# Nanobody swaps against a bacterial carrier domain

The target was a bacterial carrier domain-containing protein, possibly represented here by just one domain.

Target sequence: MTSTEHEKTQRDEQARAAISELLARIAPGNDLDAIPPDADLRTELDLDSMDFLGFVVGLDDKVGVAVPEEDYPKLTTMRGAVEYVASHLPGPR

The site was mostly helical, with loop residues at L47, D48, G64 and A66 to P68. It offered nonpolar and aromatic side chains, including M50, F52, L53, V57 and Y72, alongside the charged R42, D48, D60 and E69.

The binder was a 124-residue nanobody, numbered sequentially along its chain, whose three variable loops are called CDR1, CDR2 and CDR3.

Starting sequence: QVQLVESVGGLVQPGDSLRLSCAASGPNIDVLSMAWFRQVPGKEREFVSHILLDFWIDYADSVEGRFTISRDSAKRTVYLQMNTLAPEDTAAYYCAAFAKDLLRRRLLGPSYSWGQGTLVTVSS

Here is the predicted structure of the unmutated complex.
């Protein structure tokens, strides 16, 4: 594994952990690991629009990822959310 | 800080329509979403409708099909068109906005900023 691949894996793991922690609080009683990566989280977790807003706000609070409104559709699947958050995590500098 | 100014409500008859508006103001703010809540005296404030940009609109079951939420193109004013009003719709209606101060990256906390409330009375 190259240094760049190691860093990407670490960002993916950090992103997934943050997302999972937030969604577990927003929609308790769901098995997040059982959700297919491309399934619509809104349907799978029975989210309403205020829950989704809480998720977006939570990403900024928890990991410093501010999501502009045009990017909200990218966060509707686990795969999309992880990729988005991982690519937008603040760097070590 | 976001300031919200709600339109005047009114006294109407069953079956009538009424349109409420709420304008958000403040320097250097990004209004992410706007919502309407209502409260009957002595009861908890209840959700009515929420609009998250052009991405997502929700309604409480009790108003779906009768109420319509919308925003203007500047996304700083929200409207609530209330059709087929019934006495059970009598309440103080509150506008709420969730906004982010982009210059400070400070959110208005986990809750909305609230308007002053406006009374809608549907005679029985």
């Amino acid at each position: 594994m190259t240094s760049t691949e190691h860093e990407k894996t670490q960002r993916d793991e950090q992103a997934r952990a943050a997302i999972s922690e937030l969604l577990a609080r927003i929609a308790p009683g769901n098995d997040l690991d059982a959700i297919p990566p491309d399934a619509d989280l809104r349907t799978e977790l029975d989210l309403d629009s205020m829950d989704f807003l809480g998720f977006v706000v939570g990403l900024d609070d928890k990991v410093g990822v501010a999501v502009p409104e045009e990017d909200y559709p990218k966060l509707t699947t686990m795969r999309g959310a992880v990729e988005y958050v991982a690519s937008h995590l603040p760097g070590p500098r | 800080q976001v300031q919200l100014v709600e339109s005047v409500g009114g006294l109407v008859q069953p079956g009538d329509s009424l349109r409420l508006s709420c304008a958000a103001s403040g320097p250097n703010i990004d209004v992410l979403s706007m919502a309407w809540f209502r409260q009957v005296p002595g009861k908890e404030r209840e959700f009515v409708s929420h609009i998250l940009l052009d991405f997502w609109i929700d309604y409480a079951d009790s108003v779906e099909g009768r109420f319509t939420i919308s925003r203007d193109s500047a996304k700083r004013t929200v409207y609530l068109q209330m059709n087929t009003l019934a006495p059970e719709d009598t309440a103080a209606y509150y506008c709420a906005a969730f906004a982010k101060d982009l210059l400070r990256r400070r959110l208005l906390g986990p809750s909305y900023s609230w308007g002053q409330g406006t009374l809608v009375t549907v005679s029985s």

Nothing was measured experimentally: all structures and binding effects were computed. Each step was made on the best design so far, called the reference, and compared with it. The first reference was the starting design, which could not be placed reliably on the target.

## Step 1: S to E at position 33, W to L at 56, Y to F at 112

If these three swaps were made, binding would probably be compromised. They added an acid to CDR1, took a ring out of CDR2 and removed a hydroxyl from CDR3. The pose stayed uncertain, and no single swap could be blamed.

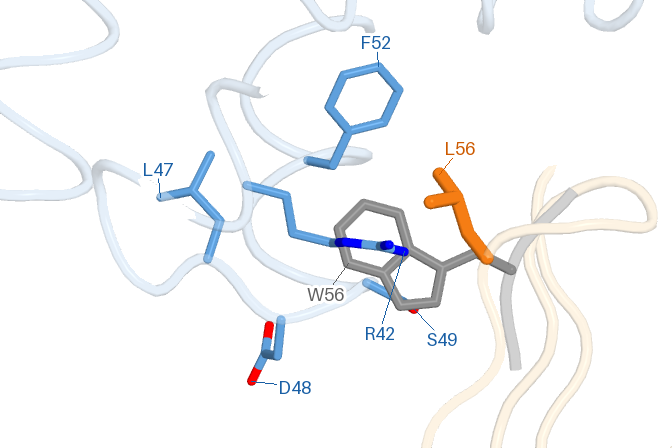
W to L at position 56 near target R42, D48, S49 and F52, with the old side chain gray, the new one orange and the target's residues blue. Only one of the repeated predictions is pictured each time, with dashes for its possible hydrogen bonds; the text goes by what most predictions agree on, which may be fewer bonds.

## Step 2: L to I at position 53

The binder with I at position 53 was expected to bind about as avidly as the reference. This CDR2 swap only moved a branch within a nonpolar side chain, and the pose remained unsettled. It was not kept.

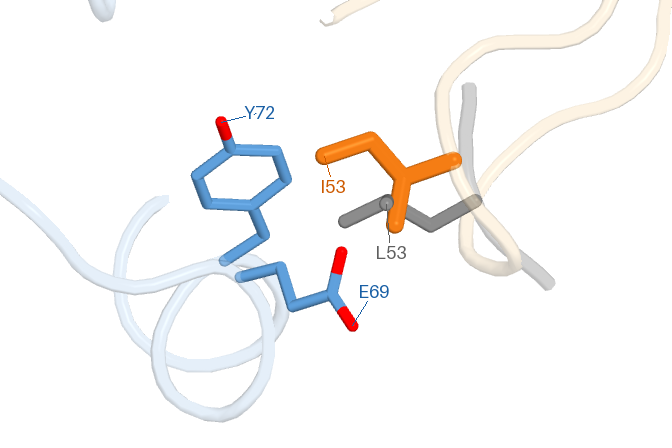
L to I at position 53, with target E69 and Y72.

## Step 3: L to Y at position 52, F to W at 55, R to G at 105

The sequence containing these swaps was predicted to bind more loosely. Two CDR2 side chains grew and CDR3 lost a positive charge, but no dependable contacts were available to explain the decline.

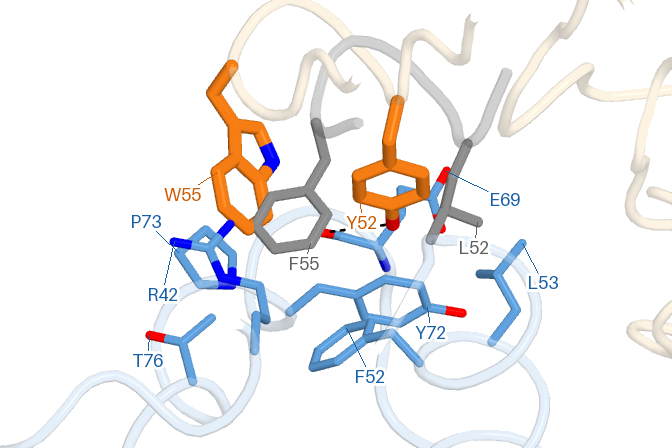
L to Y at position 52 and F to W at 55, with target F52, L53, Y72 and P73.

## Step 4: F to D at position 55

Once D was at position 55, predicted affinity was lower. Neither version had a trustworthy pose, so it was only an inference that this CDR2 position preferred a nonpolar ring to a small acid.

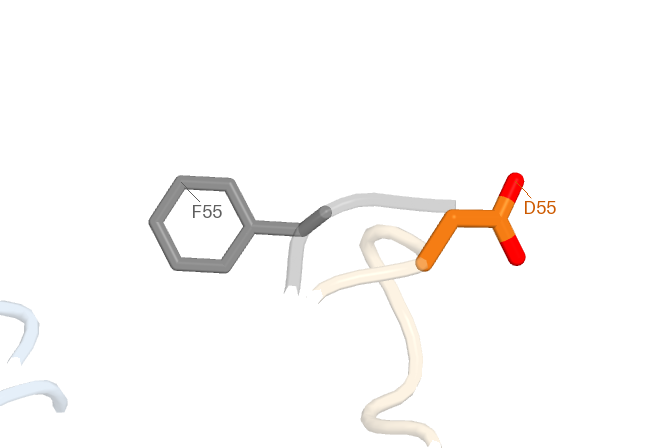
F to D at position 55, with no target residue near enough to draw.

## Step 5: W to Y at position 56

With Y at position 56, the model gave a looser binder than the reference. Trading one CDR2 aromatic for a smaller, hydroxyl-bearing one left the placement unresolved and the cause unclear.

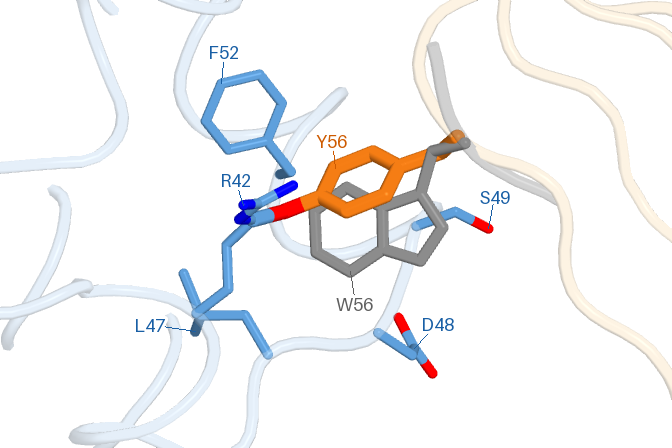
W to Y at position 56, with target R42, D48, S49 and F52.

## Step 6: K to W at position 100

If W replaced K at position 100, binding would probably be little affected. The new CDR3 ring did settle against the target's A66, V67 and P68, a loop stretch suited to nonpolar packing. That contact brought no clear advantage, and the swap was not kept.

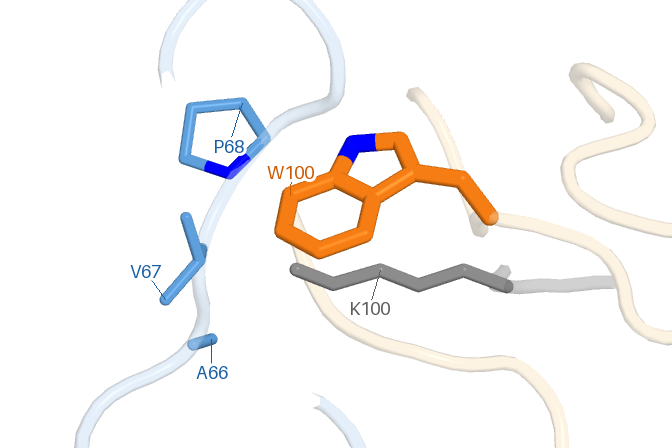
K to W at position 100, with target A66, V67 and P68.

## Step 7: H to Y at position 50

The binder with Y at position 50 was expected to bind less avidly than the reference. The swap put a longer aromatic at the start of CDR2. With the pose still in doubt, the contacts offered no explanation.

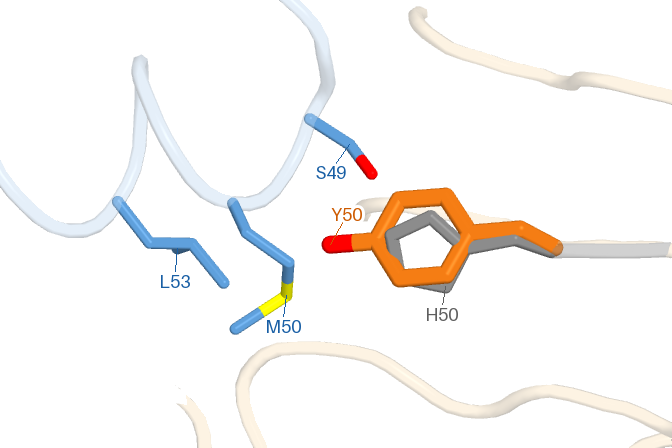
H to Y at position 50, with target S49, M50 and L53.

## Step 8: H to Q at position 50, F to Y at 55

The sequence containing this CDR2 pair bound more loosely in the prediction. Q kept hydrogen-bonding capacity without a ring, while Y added a hydroxyl. No reliable pose emerged, and their effects could not be separated.

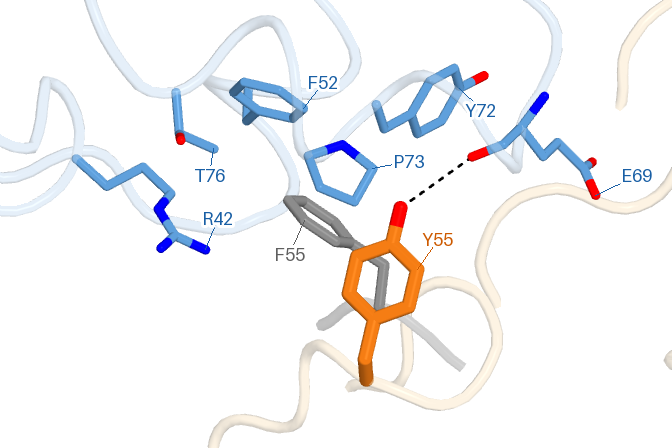
F to Y at position 55, with target R42, F52, Y72 and P73.

## Step 9: S to Y at position 33, L to F at 53

Once both swaps were in the sequence, computed affinity fell. Adding aromatic bulk to CDR1 and CDR2 together did not give the binder a definite seat on the target.

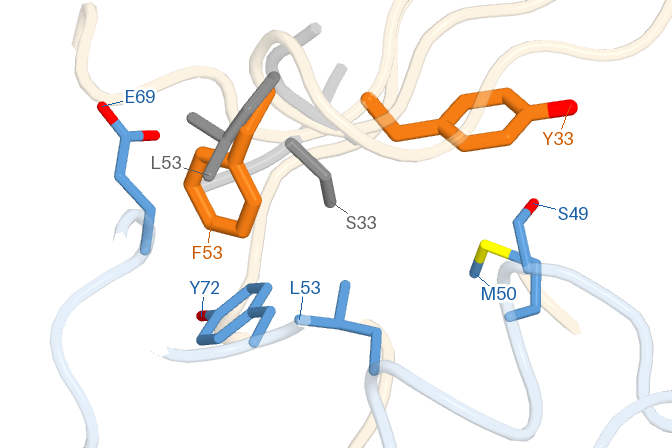
S to Y at position 33 and L to F at 53, with target M50, L53, E69 and Y72.

## Step 10: L to F at position 32

With F at position 32, the result was predicted to be about as tight a binder as the reference. The larger CDR1 side chain seemed tolerated, but the pose stayed uncertain and L was retained.

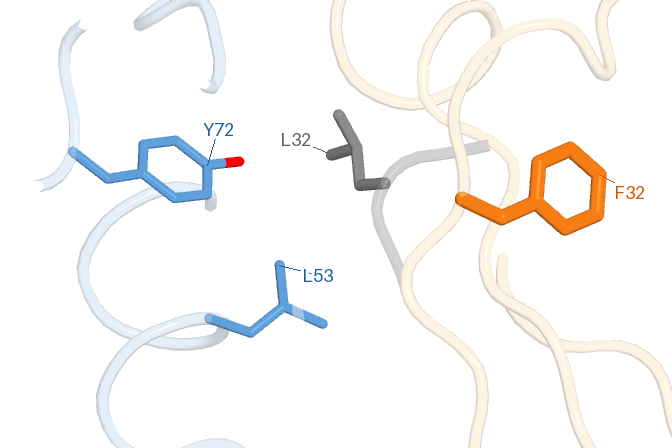
L to F at position 32, with target L53 and Y72.

## Step 11: S to Y at position 33, L to I at 53, F to K at 55

If these swaps were combined, binding would probably suffer. I at position 53 had been neutral alone, which cast suspicion on the CDR1 ring or the new CDR2 charge. There were no firm contacts to decide between them.

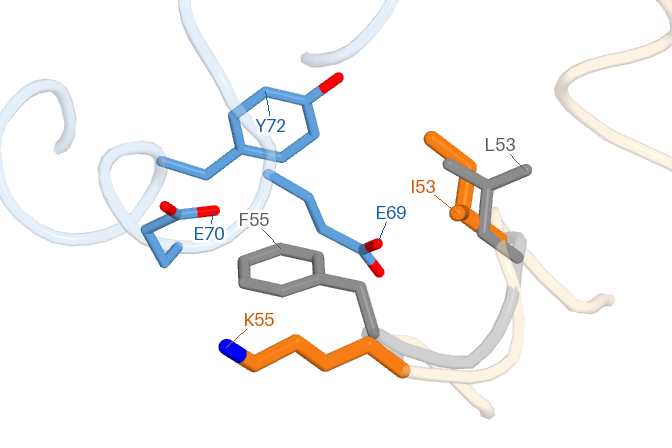
L to I at position 53 and F to K at 55, with target E69, E70 and Y72.

## Step 12: F to R at position 98

The binder with R at position 98 was expected to bind about as avidly as the reference. Exchanging a CDR3 ring for a flexible, positive side chain left the placement undetermined, and the starting design remained the reference.

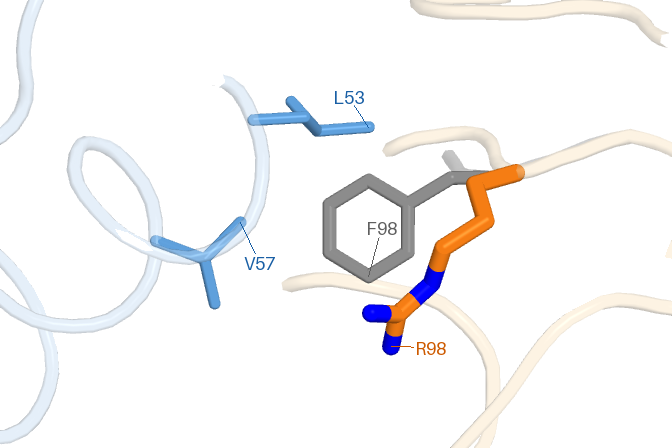
F to R at position 98, with target L53 and V57.

## Step 13: W to M at position 56

The sequence containing M at position 56 was predicted to bind far more tightly, and it became the reference. The binder now had a credible pose, with M56 in CDR2 packed against the target's R42, D48, S49 and F52.

Methionine is unbranched and flexible, so it could plausibly follow the face of F52 while fitting between polar neighbours. The rigid rings of W and Y may have fitted that space poorly. Branched L had appeared only alongside other swaps, so its own effect was unknown.

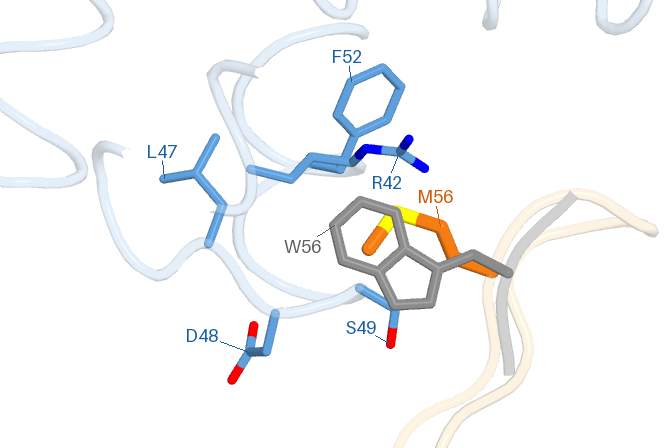
W to M at position 56, with target R42, D48, S49 and F52.

## Step 14: S to W at position 33, M to S at 56

Once these swaps were in, predicted affinity was much lower, and the pose was no longer dependable. In the reference, binder S33 only grazed target L53, while M56 lay against R42, D48, S49 and F52. Serine was probably too short to replace that packing, though W at position 33 could also have crowded the interface.

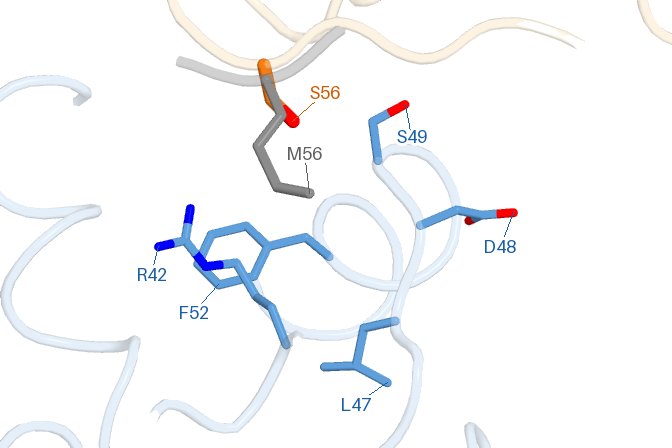
M to S at position 56, with target R42, D48, S49 and F52.

## Step 15: L to P at position 52, D to E at 54, Y to D at 112

With these three swaps, the model gave a far looser binder than the reference, without a reliable pose. Binder L52 had packed against target F52, L53 and Y72, and binder Y112 against M50. Binder D54 had made a backbone hydrogen bond to target E69, despite their like charges.

Proline may have distorted CDR2, E preserved the charge conflict, and D at position 112 offered an acid to a nonpolar partner. Any of these could have contributed.

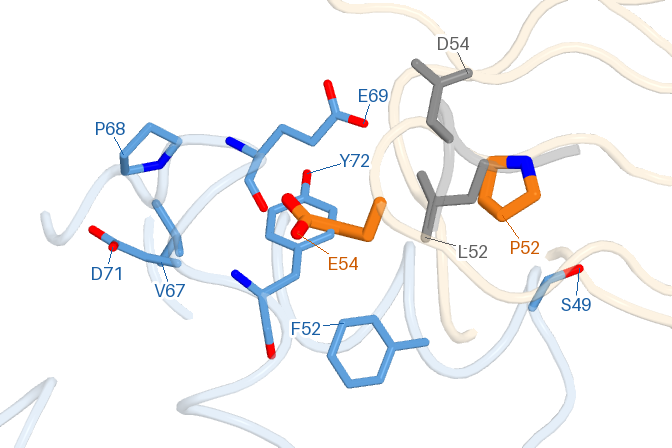
L to P at position 52 and D to E at 54, with target F52, E69 and Y72.

## Step 16: L to Y at position 52, F to P at 55

If this pair were introduced, binding would probably be severely compromised. The pose again became uncertain. Binder F55 had rested on target F52, Y72, P73 and T76, sharing the two aromatic partners with binder L52. Enlarging one side chain while replacing the other with proline likely disrupted this shared nonpolar cluster.

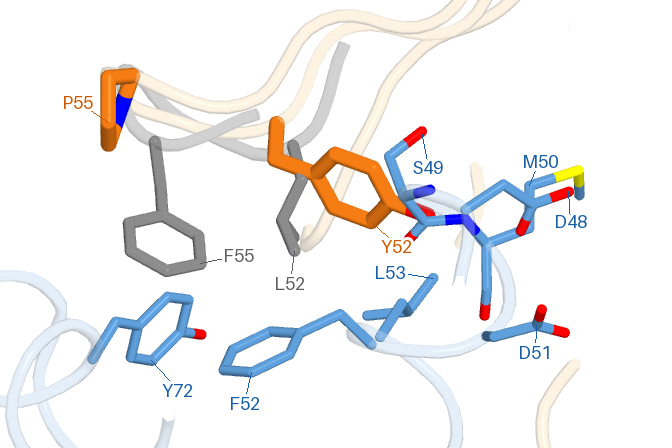
L to Y at position 52 and F to P at 55, with target S49, F52, L53 and Y72.

## Step 17: L to G at position 53, Y to F at 112

The binder with these swaps was expected to bind far more avidly, and it became the reference. Binder L53 had packed on target E69 and Y72, whereas G53 merely brushed E69. F112 kept the packing on target M50 that Y112 had made.

Elsewhere, the binder's framework R71 gained a salt bridge with E69, its F37 reached M50, and its F98 reached V57. A close approach between binder D58 and target D48, both acidic, disappeared. Glycine may have let CDR2 settle closer, and F may have suited M50 better without a hydroxyl, but neither swap was tested alone.

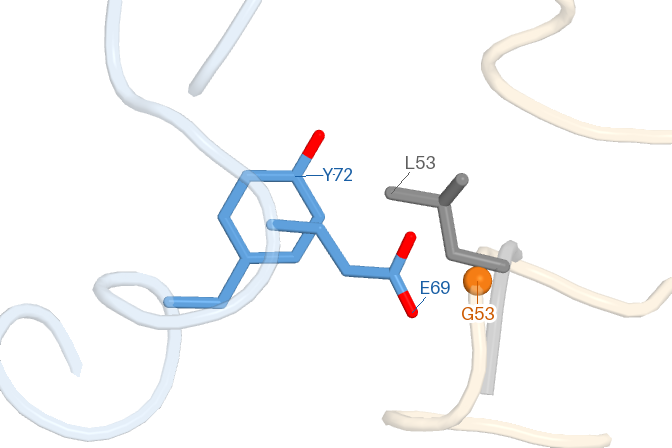
L to G at position 53, with target E69 and Y72.

## Step 18: G to Q at position 53, D to Y at 54, F to Y at 55

The sequence containing these adjacent swaps was predicted to bind far more loosely, and its placement became unreliable. In the reference, G53 and D54 lay by target E69, while F55 packed on R42, F52, Y72, P73 and T76. Three larger side chains may have overfilled this part of CDR2, outweighing any relief from removing the acid beside E69.

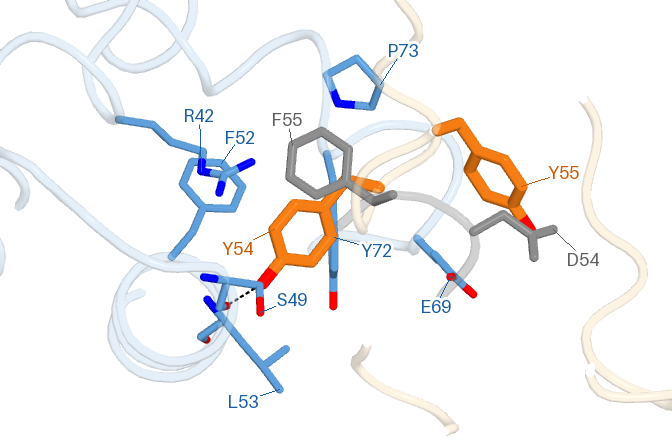
D to Y at position 54 and F to Y at 55, with target R42, F52, E69 and Y72.

## Step 19: V to I at position 31, F to R at 98, K to L at 100

Once these swaps were in, predicted affinity was higher, and all three were kept. In CDR1, I31 lightly touched target E69, where V31 had made no consistent contact. In CDR3, R98 only skimmed target L53 and V57, on which F98 had packed. L100 gave up the salt bridge from K100 to target D60 and packed on P68.

Binder R106 now met D60 with a salt bridge and a hydrogen bond to its backbone. Binder S33 gained packing on target L53, while L32 lost that contact and F37 lost M50. Passing D60 to R106 while L100 covered P68 may explain the gain, though no swap could be credited alone.

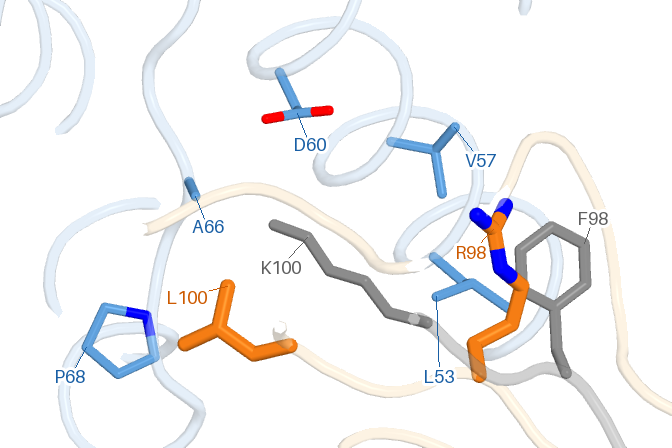
F to R at position 98 and K to L at 100, with target L53, V57, D60 and P68.

## The resulting design

The best design overall came from step 19 and carried I31, G53, M56, R98, L100 and F112. It was predicted to bind far better than the start, with a confidently modelled interface.

Final sequence: QVQLVESVGGLVQPGDSLRLSCAASGPNIDILSMAWFRQVPGKEREFVSHILGDFMIDYADSVEGRFTISRDSAKRTVYLQMNTLAPEDTAAYYCAARALDLLRRRLLGPSFSWGQGTLVTVSS

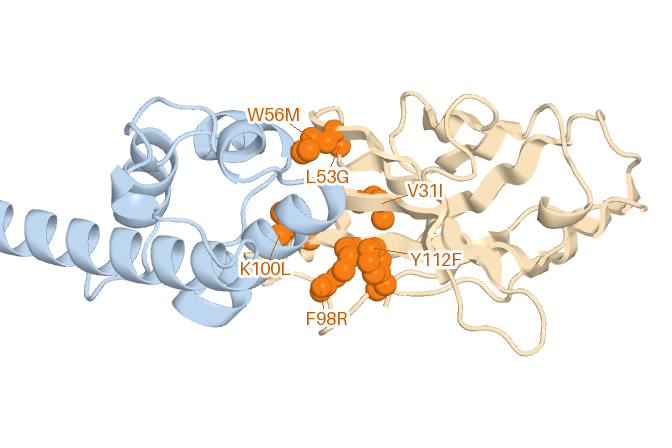
The whole final complex, with the target pale blue, the binder pale orange and the side chains that differ from the start as orange spheres.

## What the predictions favored for this target

The predictions favored a nonpolar CDR2 core around the target's F52 and Y72: L at binder position 52, F at 55 and flexible M at 56. Only M56 was isolated as a gain. Binder F47, H50 and F112 covered target M50, while L107 met V57, and L32 and L100 met P68. G at position 53, introduced together with F112, suggested that little bulk was needed there.

Polar partners completed the interface. Binder H50 and D58 hydrogen-bonded to target S49, framework R71 and K75 paired with E69, and R106 paired with D60. Binder D54 still sat near E69, and D58 was again near D48, but neither like-charge pairing was shown to be worth removing.

The predictions argued against W or Y at position 56, Y at 50 and D at 55. With less certainty, because the swaps came in groups, they also disfavored prolines in CDR2, other replacements for L52 or F55, large residues at 33, and added bulk across positions 53 to 55.